Antibody Fv design against a DNA ligase BRCT domain

The binder covers a patch of loops, strand and helix on the BRCT domain of Limosilactobacillus reuteri DNA ligase, where acidic and basic side chains mix with a few hydrophobic ones. All structures here are predicted, and every change in binding is a computer model's assessment of those interfaces, not a measurement.

Target sequence: NPDSEWNGRRVVLTGKLTEMTRGEAKSWLENHGAKVTESVSKKTDIVIAGADAGSKLTKAQNLGIDVWNEQQFSQAMKEEQ

Starting Fv: VH: EVKLVESEGGLVQPGSSMKFSCTASGFTLTNYDMAWVRQVPGKGLEWVANIYSYTGKKDYLDSLKSRFIISRDNAKNILYLQMSSLKSEDTATYYCARLFGPFIFRYWGQGTTLTVSS VL: DIVMTQSQKFMSTSVGDRVSVTCKASQNVDDRFAWYQQKPGQSPKALIYSISNRASGVPDRFTGSGSGTDFTLTINNVQSEDLAYFCQQYYEQTFTFGGGTKLEIK

Numbering is sequential along each chain. Binder residues are marked heavy-chain or light-chain, and all others belong to the target. Each trial modifies the current lead, initially the starting Fv, and is compared with it.

Trial 1 is heavy-chain Tyr54Leu + Gly101Asp. The CDR-H2 tyrosine rests against target Val67, Trp68 and Asn69, while the CDR-H3 glycine grazes Ile46, Asp66 and Trp68. Predicted affinity is far lower. Neither new residue can be placed reliably, so contacts cannot explain the loss.

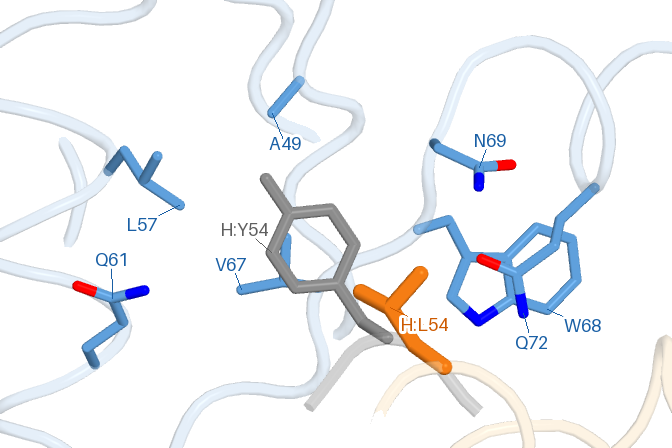
Heavy-chain Tyr54Leu, with the old side chain gray, the new one orange, and target residues including Val67, Trp68 and Asn69 blue. In every panel, a dashed line is a polar contact in that particular model; some don't hold up in repeat predictions, and the text doesn't count them.

Trial 2, light-chain Asp31Gly, replaces a CDR-L1 aspartate that forms a salt bridge with target Arg10. The swap is expected to hurt. Glycine makes no lasting contact, and two hydrogen bonds to the target Asn7 backbone disappear. Light-chain Asp30 picks up Arg10, apparently without making up the difference.

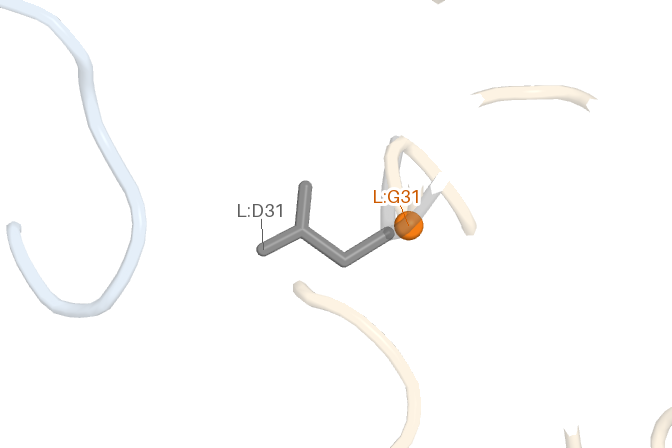
Light-chain Asp31Gly, with the old binder laid onto the new pose and no target residue close enough to draw.

Trial 3 is heavy-chain Tyr54Ile, at the ring lying against target Val67, Trp68 and Asn69. It is predicted to impair binding. Isoleucine touches all three and Gln72 too, but light-chain Glu92 loses its salt bridge to Lys42. A branched side chain may fit this surface less well than a flat ring.

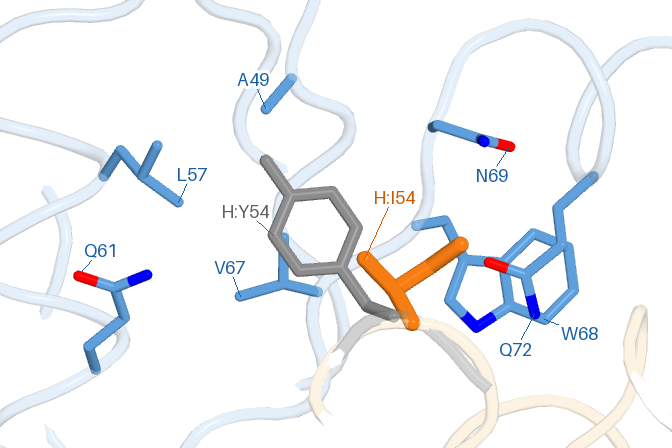
Heavy-chain Tyr54Ile beside target Val67, Trp68, Asn69 and Gln72.

In trial 4, heavy-chain Phe100Trp enlarges a CDR-H3 ring that sits among target Glu5, Trp6, Arg9 and Trp68. Predicted affinity is lower. Tryptophan keeps the first three contacts and loses Trp68, which suggests that the larger ring cannot settle in the same way.

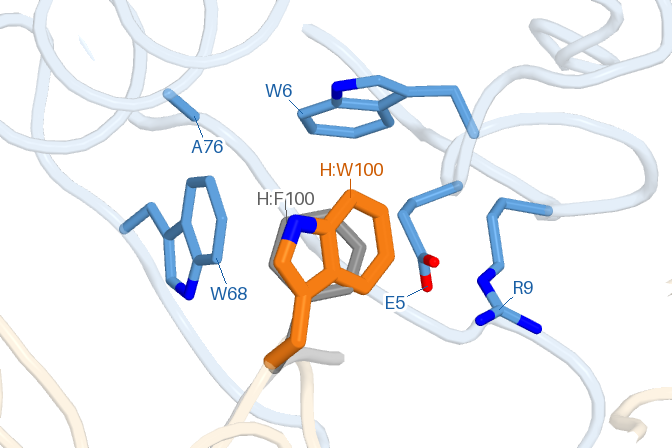
Heavy-chain Phe100Trp among target Glu5, Trp6, Arg9 and Trp68.

Trial 5, light-chain Asn53His, changes a CDR-L2 residue that hydrogen bonds to the target Asn7 backbone. The swap is predicted to be tolerated, with no clear gain, and is not kept. Histidine touches and hydrogen bonds to Asn7, probably an even exchange.

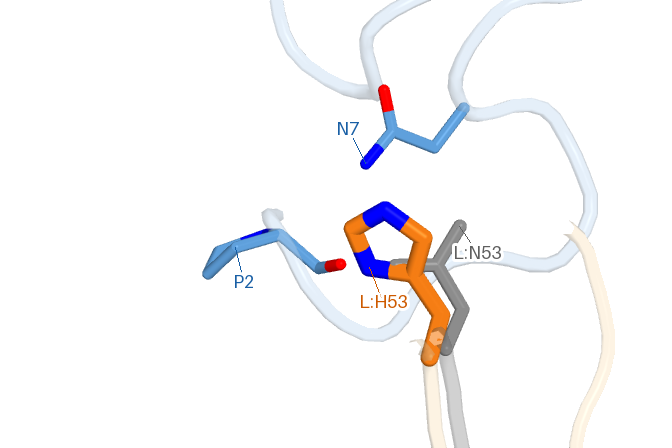
Light-chain Asn53His near target Pro2 and Asn7, with the old binder laid onto the new pose.

Trial 6 is light-chain Tyr49Arg. This framework tyrosine hydrogen bonds to the target Asn7 backbone and leans on Arg9. Predicted affinity is about the same, and the current lead stays. Arginine bonds to the backbones of Ser4, Glu5 and Asn7, but its positive charge lies near Arg9, which may cancel the benefit.

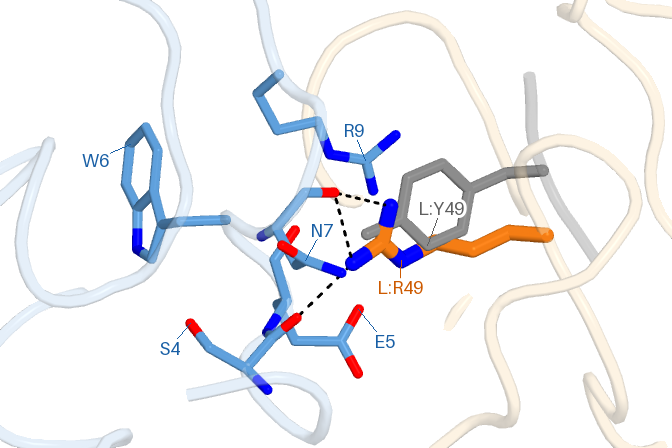
Light-chain Tyr49Arg with target Ser4, Glu5, Asn7 and Arg9.

Trial 7 combines heavy-chain Asp33Arg + Phe103Asn. The CDR-H1 aspartate sits near the like-charged target Asp66, and the CDR-H3 phenylalanine has no consistent contact. The pair is predicted to be damaging. Arginine only brushes Asp66, asparagine finds no partner, and heavy-chain Arg106 loses its salt bridge to Glu5. The charge reversal seems to earn little, though either swap could cause the loss.

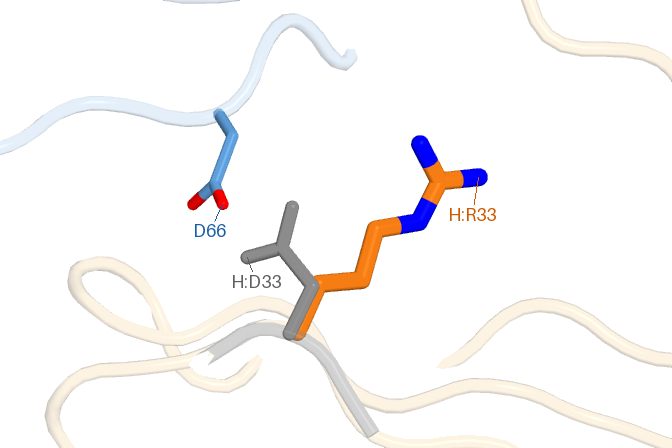
Heavy-chain Asp33Arg near target Asp66, with the old binder laid onto the new pose.

Trial 8 makes heavy-chain Tyr54Leu alone, again replacing the ring against target Val67, Trp68 and Asn69. This is expected to hurt. Leucine retains only Val67, and with both aliphatic replacements falling short, the site seems to prefer the tyrosine ring. The loss is smaller than in trial 1, suggesting that heavy-chain Gly101Asp adds harm there, perhaps by placing an acid near Asp66.

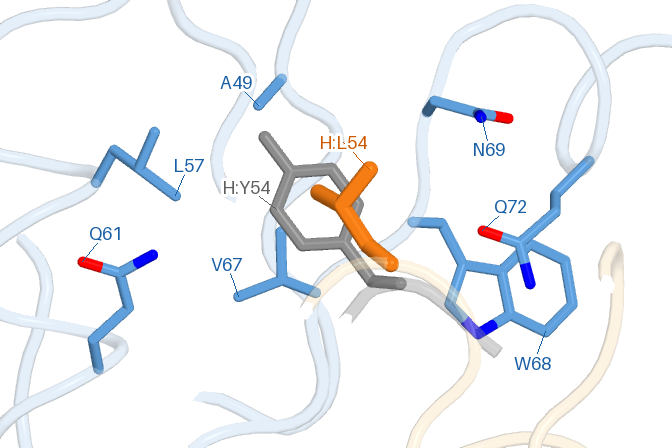
Heavy-chain Tyr54Leu with target Leu57, Val67, Trp68 and Asn69.

Trial 9 is heavy-chain Gly101Pro + light-chain Thr94His. The glycine lightly touches target Ile46, Asp66 and Trp68, while the CDR-L3 threonine has no stable contact. Predicted affinity is much higher, and this becomes the current lead. Proline nestles against Ile46 and Trp68, and its backbone hydrogen bonds to Arg9. Heavy-chain Tyr32 also gains contact with Trp68. Proline plausibly fills a hydrophobic gap and stiffens the loop. The histidine finds no steady partner, but the swaps are not tested separately.

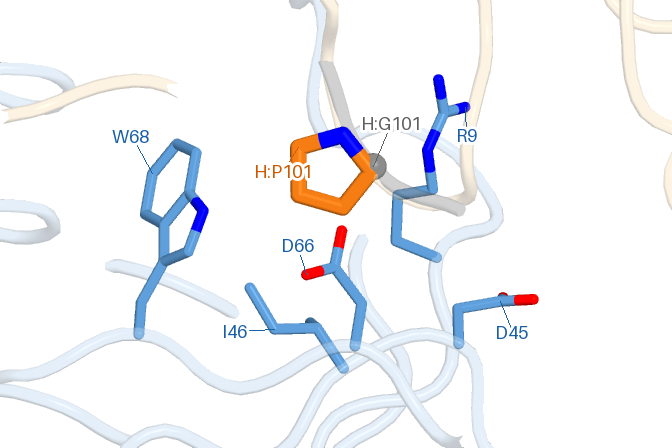
Heavy-chain Gly101Pro with target Arg9, Ile46, Asp66 and Trp68.

Trial 10, heavy-chain Asn31Tyr, alters a CDR-H1 residue whose backbone hydrogen bonds to target Gln72. It is predicted to improve binding and is carried forward. Tyrosine keeps that bond and lies against Gln71 and Gln75. Covering more of this helix likely outweighs the contacts that heavy-chain Tyr54 loses with Leu57 and Trp68.

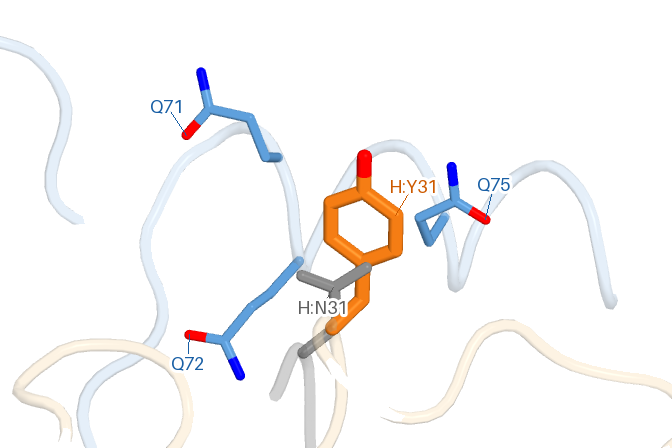
Heavy-chain Asn31Tyr beside target Gln71, Gln72 and Gln75.

Trial 11 is heavy-chain Asp33Asn + light-chain Ile51Ala. The aspartate lies near target Asp66, and the CDR-L2 isoleucine has no persistent contact. The pair is expected to help, and both swaps join the current lead. Asparagine hydrogen bonds to Asp66, while alanine does not engage the target. Turning repulsion into a hydrogen bond is the likely reason, although an indirect contribution from the alanine remains possible.

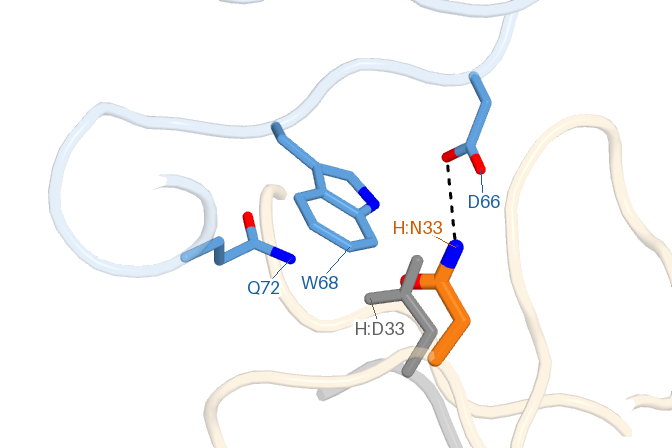
Heavy-chain Asp33Asn with target Asp66, Trp68 and Gln72.

Trial 12 is heavy-chain Tyr31Thr + Pro101Trp. The tyrosine covers target Gln71, Gln72 and Gln75, and the proline meets Ile46, Trp68 and Arg9. The pair is predicted to be very damaging and is dropped. Threonine makes only backbone hydrogen bonds, to Trp68 and Gln72. Tryptophan reaches Trp6, Arg9, Asp45, Ile46 and Trp68, but heavy-chain Phe100 loses Arg9 and Trp68, and heavy-chain Arg98 loses its salt bridge to Glu79. Crowding in CDR-H3 and reduced helix coverage may both contribute.

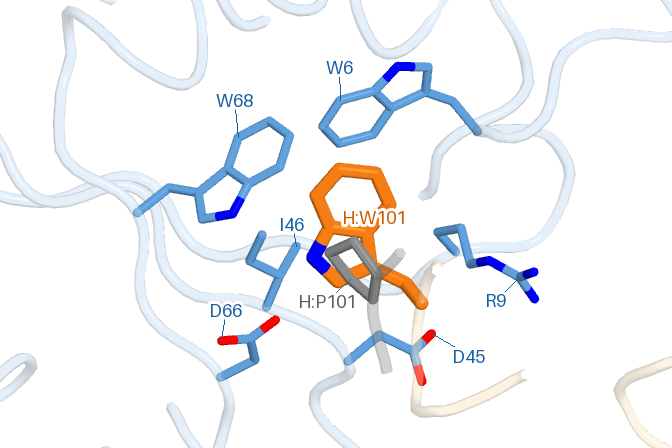
Heavy-chain Pro101Trp among target Trp6, Arg9, Asp45, Ile46 and Trp68.

Trial 13 pairs heavy-chain Pro102Leu + light-chain Arg32Ile. The CDR-H3 proline rests on target Asp45, and the CDR-L1 arginine lies along the like-charged Lys42 and hydrogen bonds to its backbone. Predicted affinity is far lower. Leucine touches Asp66 instead, isoleucine holds no contact, and heavy-chain Phe100 and Pro101 lose their interactions with Arg9. A reshaped CDR-H3, the missing Lys42 bond or both could be responsible.

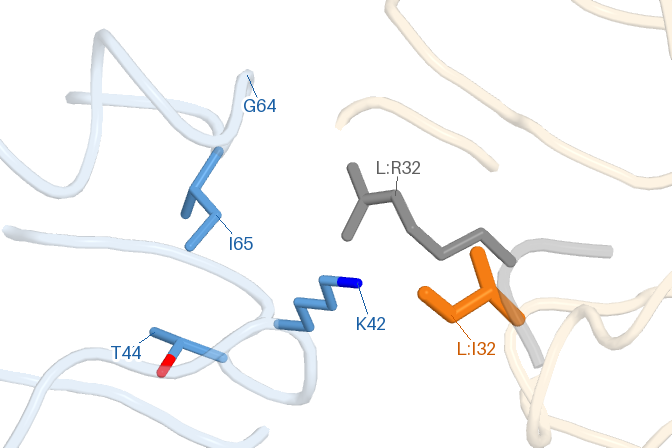
Light-chain Arg32Ile near target Lys42, Thr44, Gly64 and Ile65.

Trial 14 is light-chain Arg32Gln + Gln93Ser. The arginine bonds to the target Lys42 backbone, and the CDR-L3 glutamine to that of Gly64. Predicted binding is essentially unchanged, and neither swap is kept. The new glutamine preserves the Lys42 bond, while serine lets go of Gly64. The positive charge therefore seems dispensable, though relief of repulsion may mask the cost of lost contacts.

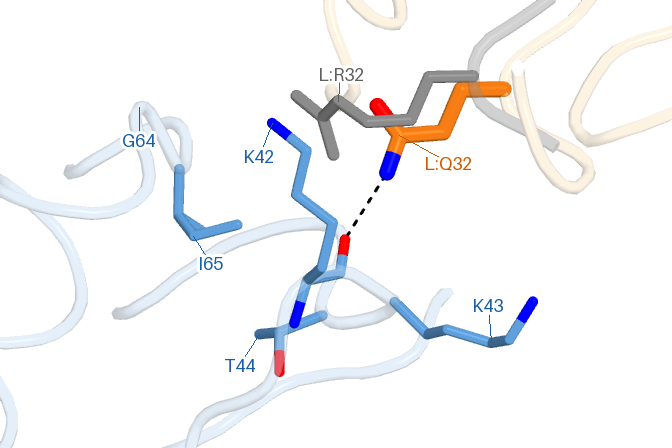
Light-chain Arg32Gln near target Lys42, Lys43 and Gly64.

Trial 15 is heavy-chain Tyr32Asp + light-chain Arg32Ala. The CDR-H1 tyrosine touches target Trp68 and hydrogen bonds to Glu79, and the arginine holds the Lys42 backbone. Together the swaps are predicted to impair binding severely. Aspartate bonds to Gln75 instead, and alanine has no steady partner. Losing the ring, adding an acid near Glu79 and giving up the Lys42 bond are all plausible causes that this trial cannot separate.

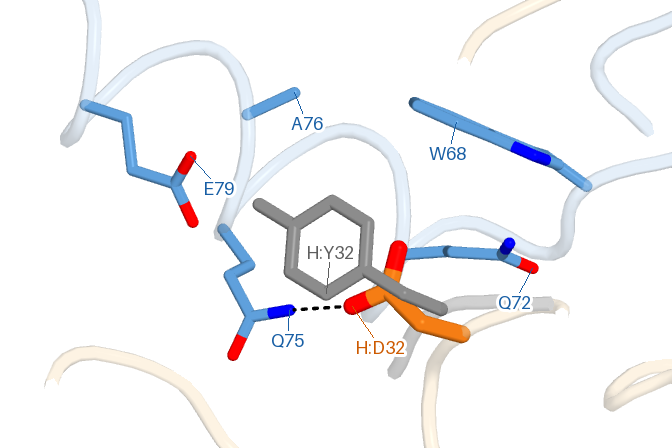
Heavy-chain Tyr32Asp with target Trp68, Gln75 and Glu79.

The best design is the lead from trial 11, carrying heavy-chain Asn31Tyr + Asp33Asn + Gly101Pro and light-chain Ile51Ala + Thr94His. Its predicted affinity is far higher than that of the starting Fv, and its interface is modelled with confidence.

Final Fv: VH: EVKLVESEGGLVQPGSSMKFSCTASGFTLTYYNMAWVRQVPGKGLEWVANIYSYTGKKDYLDSLKSRFIISRDNAKNILYLQMSSLKSEDTATYYCARLFPPFIFRYWGQGTTLTVSS VL: DIVMTQSQKFMSTSVGDRVSVTCKASQNVDDRFAWYQQKPGQSPKALIYSASNRASGVPDRFTGSGSGTDFTLTINNVQSEDLAYFCQQYYEQHFTFGGGTKLEIK

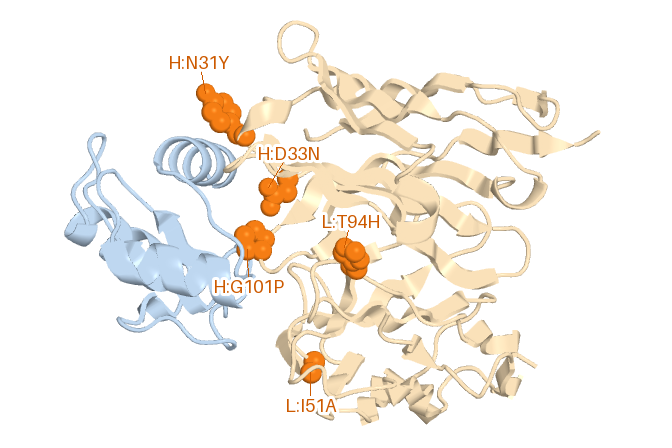
The final complex, with the target pale blue, the binder pale orange and the side chains that differ from the start as orange spheres.

The predictions favor a snug heavy-chain cluster around target Trp68: tyrosines at positions 32 and 54, phenylalanine at 100 and a compact proline at 101, which also meets Ile46. They favor an aromatic ring at heavy-chain 31 over the glutamine-rich helix, and probably a neutral hydrogen bond donor at heavy-chain 33 opposite Asp66. Around this core, the best model keeps salt bridges from heavy-chain Arg98 to Glu79, heavy-chain Arg106 to Glu5, and light-chain Asp31 to Arg10 and Lys43. Light-chain 32 appears to suit a polar side chain that reaches the Lys42 backbone, while light-chain 49 and 53 accept the alternative hydrogen bond donors tried.

The predictions disfavor leucine or isoleucine at heavy-chain 54, tryptophan at heavy-chain 100 and glycine at light-chain 31. On the weaker evidence of paired swaps, they also disfavor acids at heavy-chain 32 or 101, extra bulk at heavy-chain 101 and leucine in place of heavy-chain Pro102.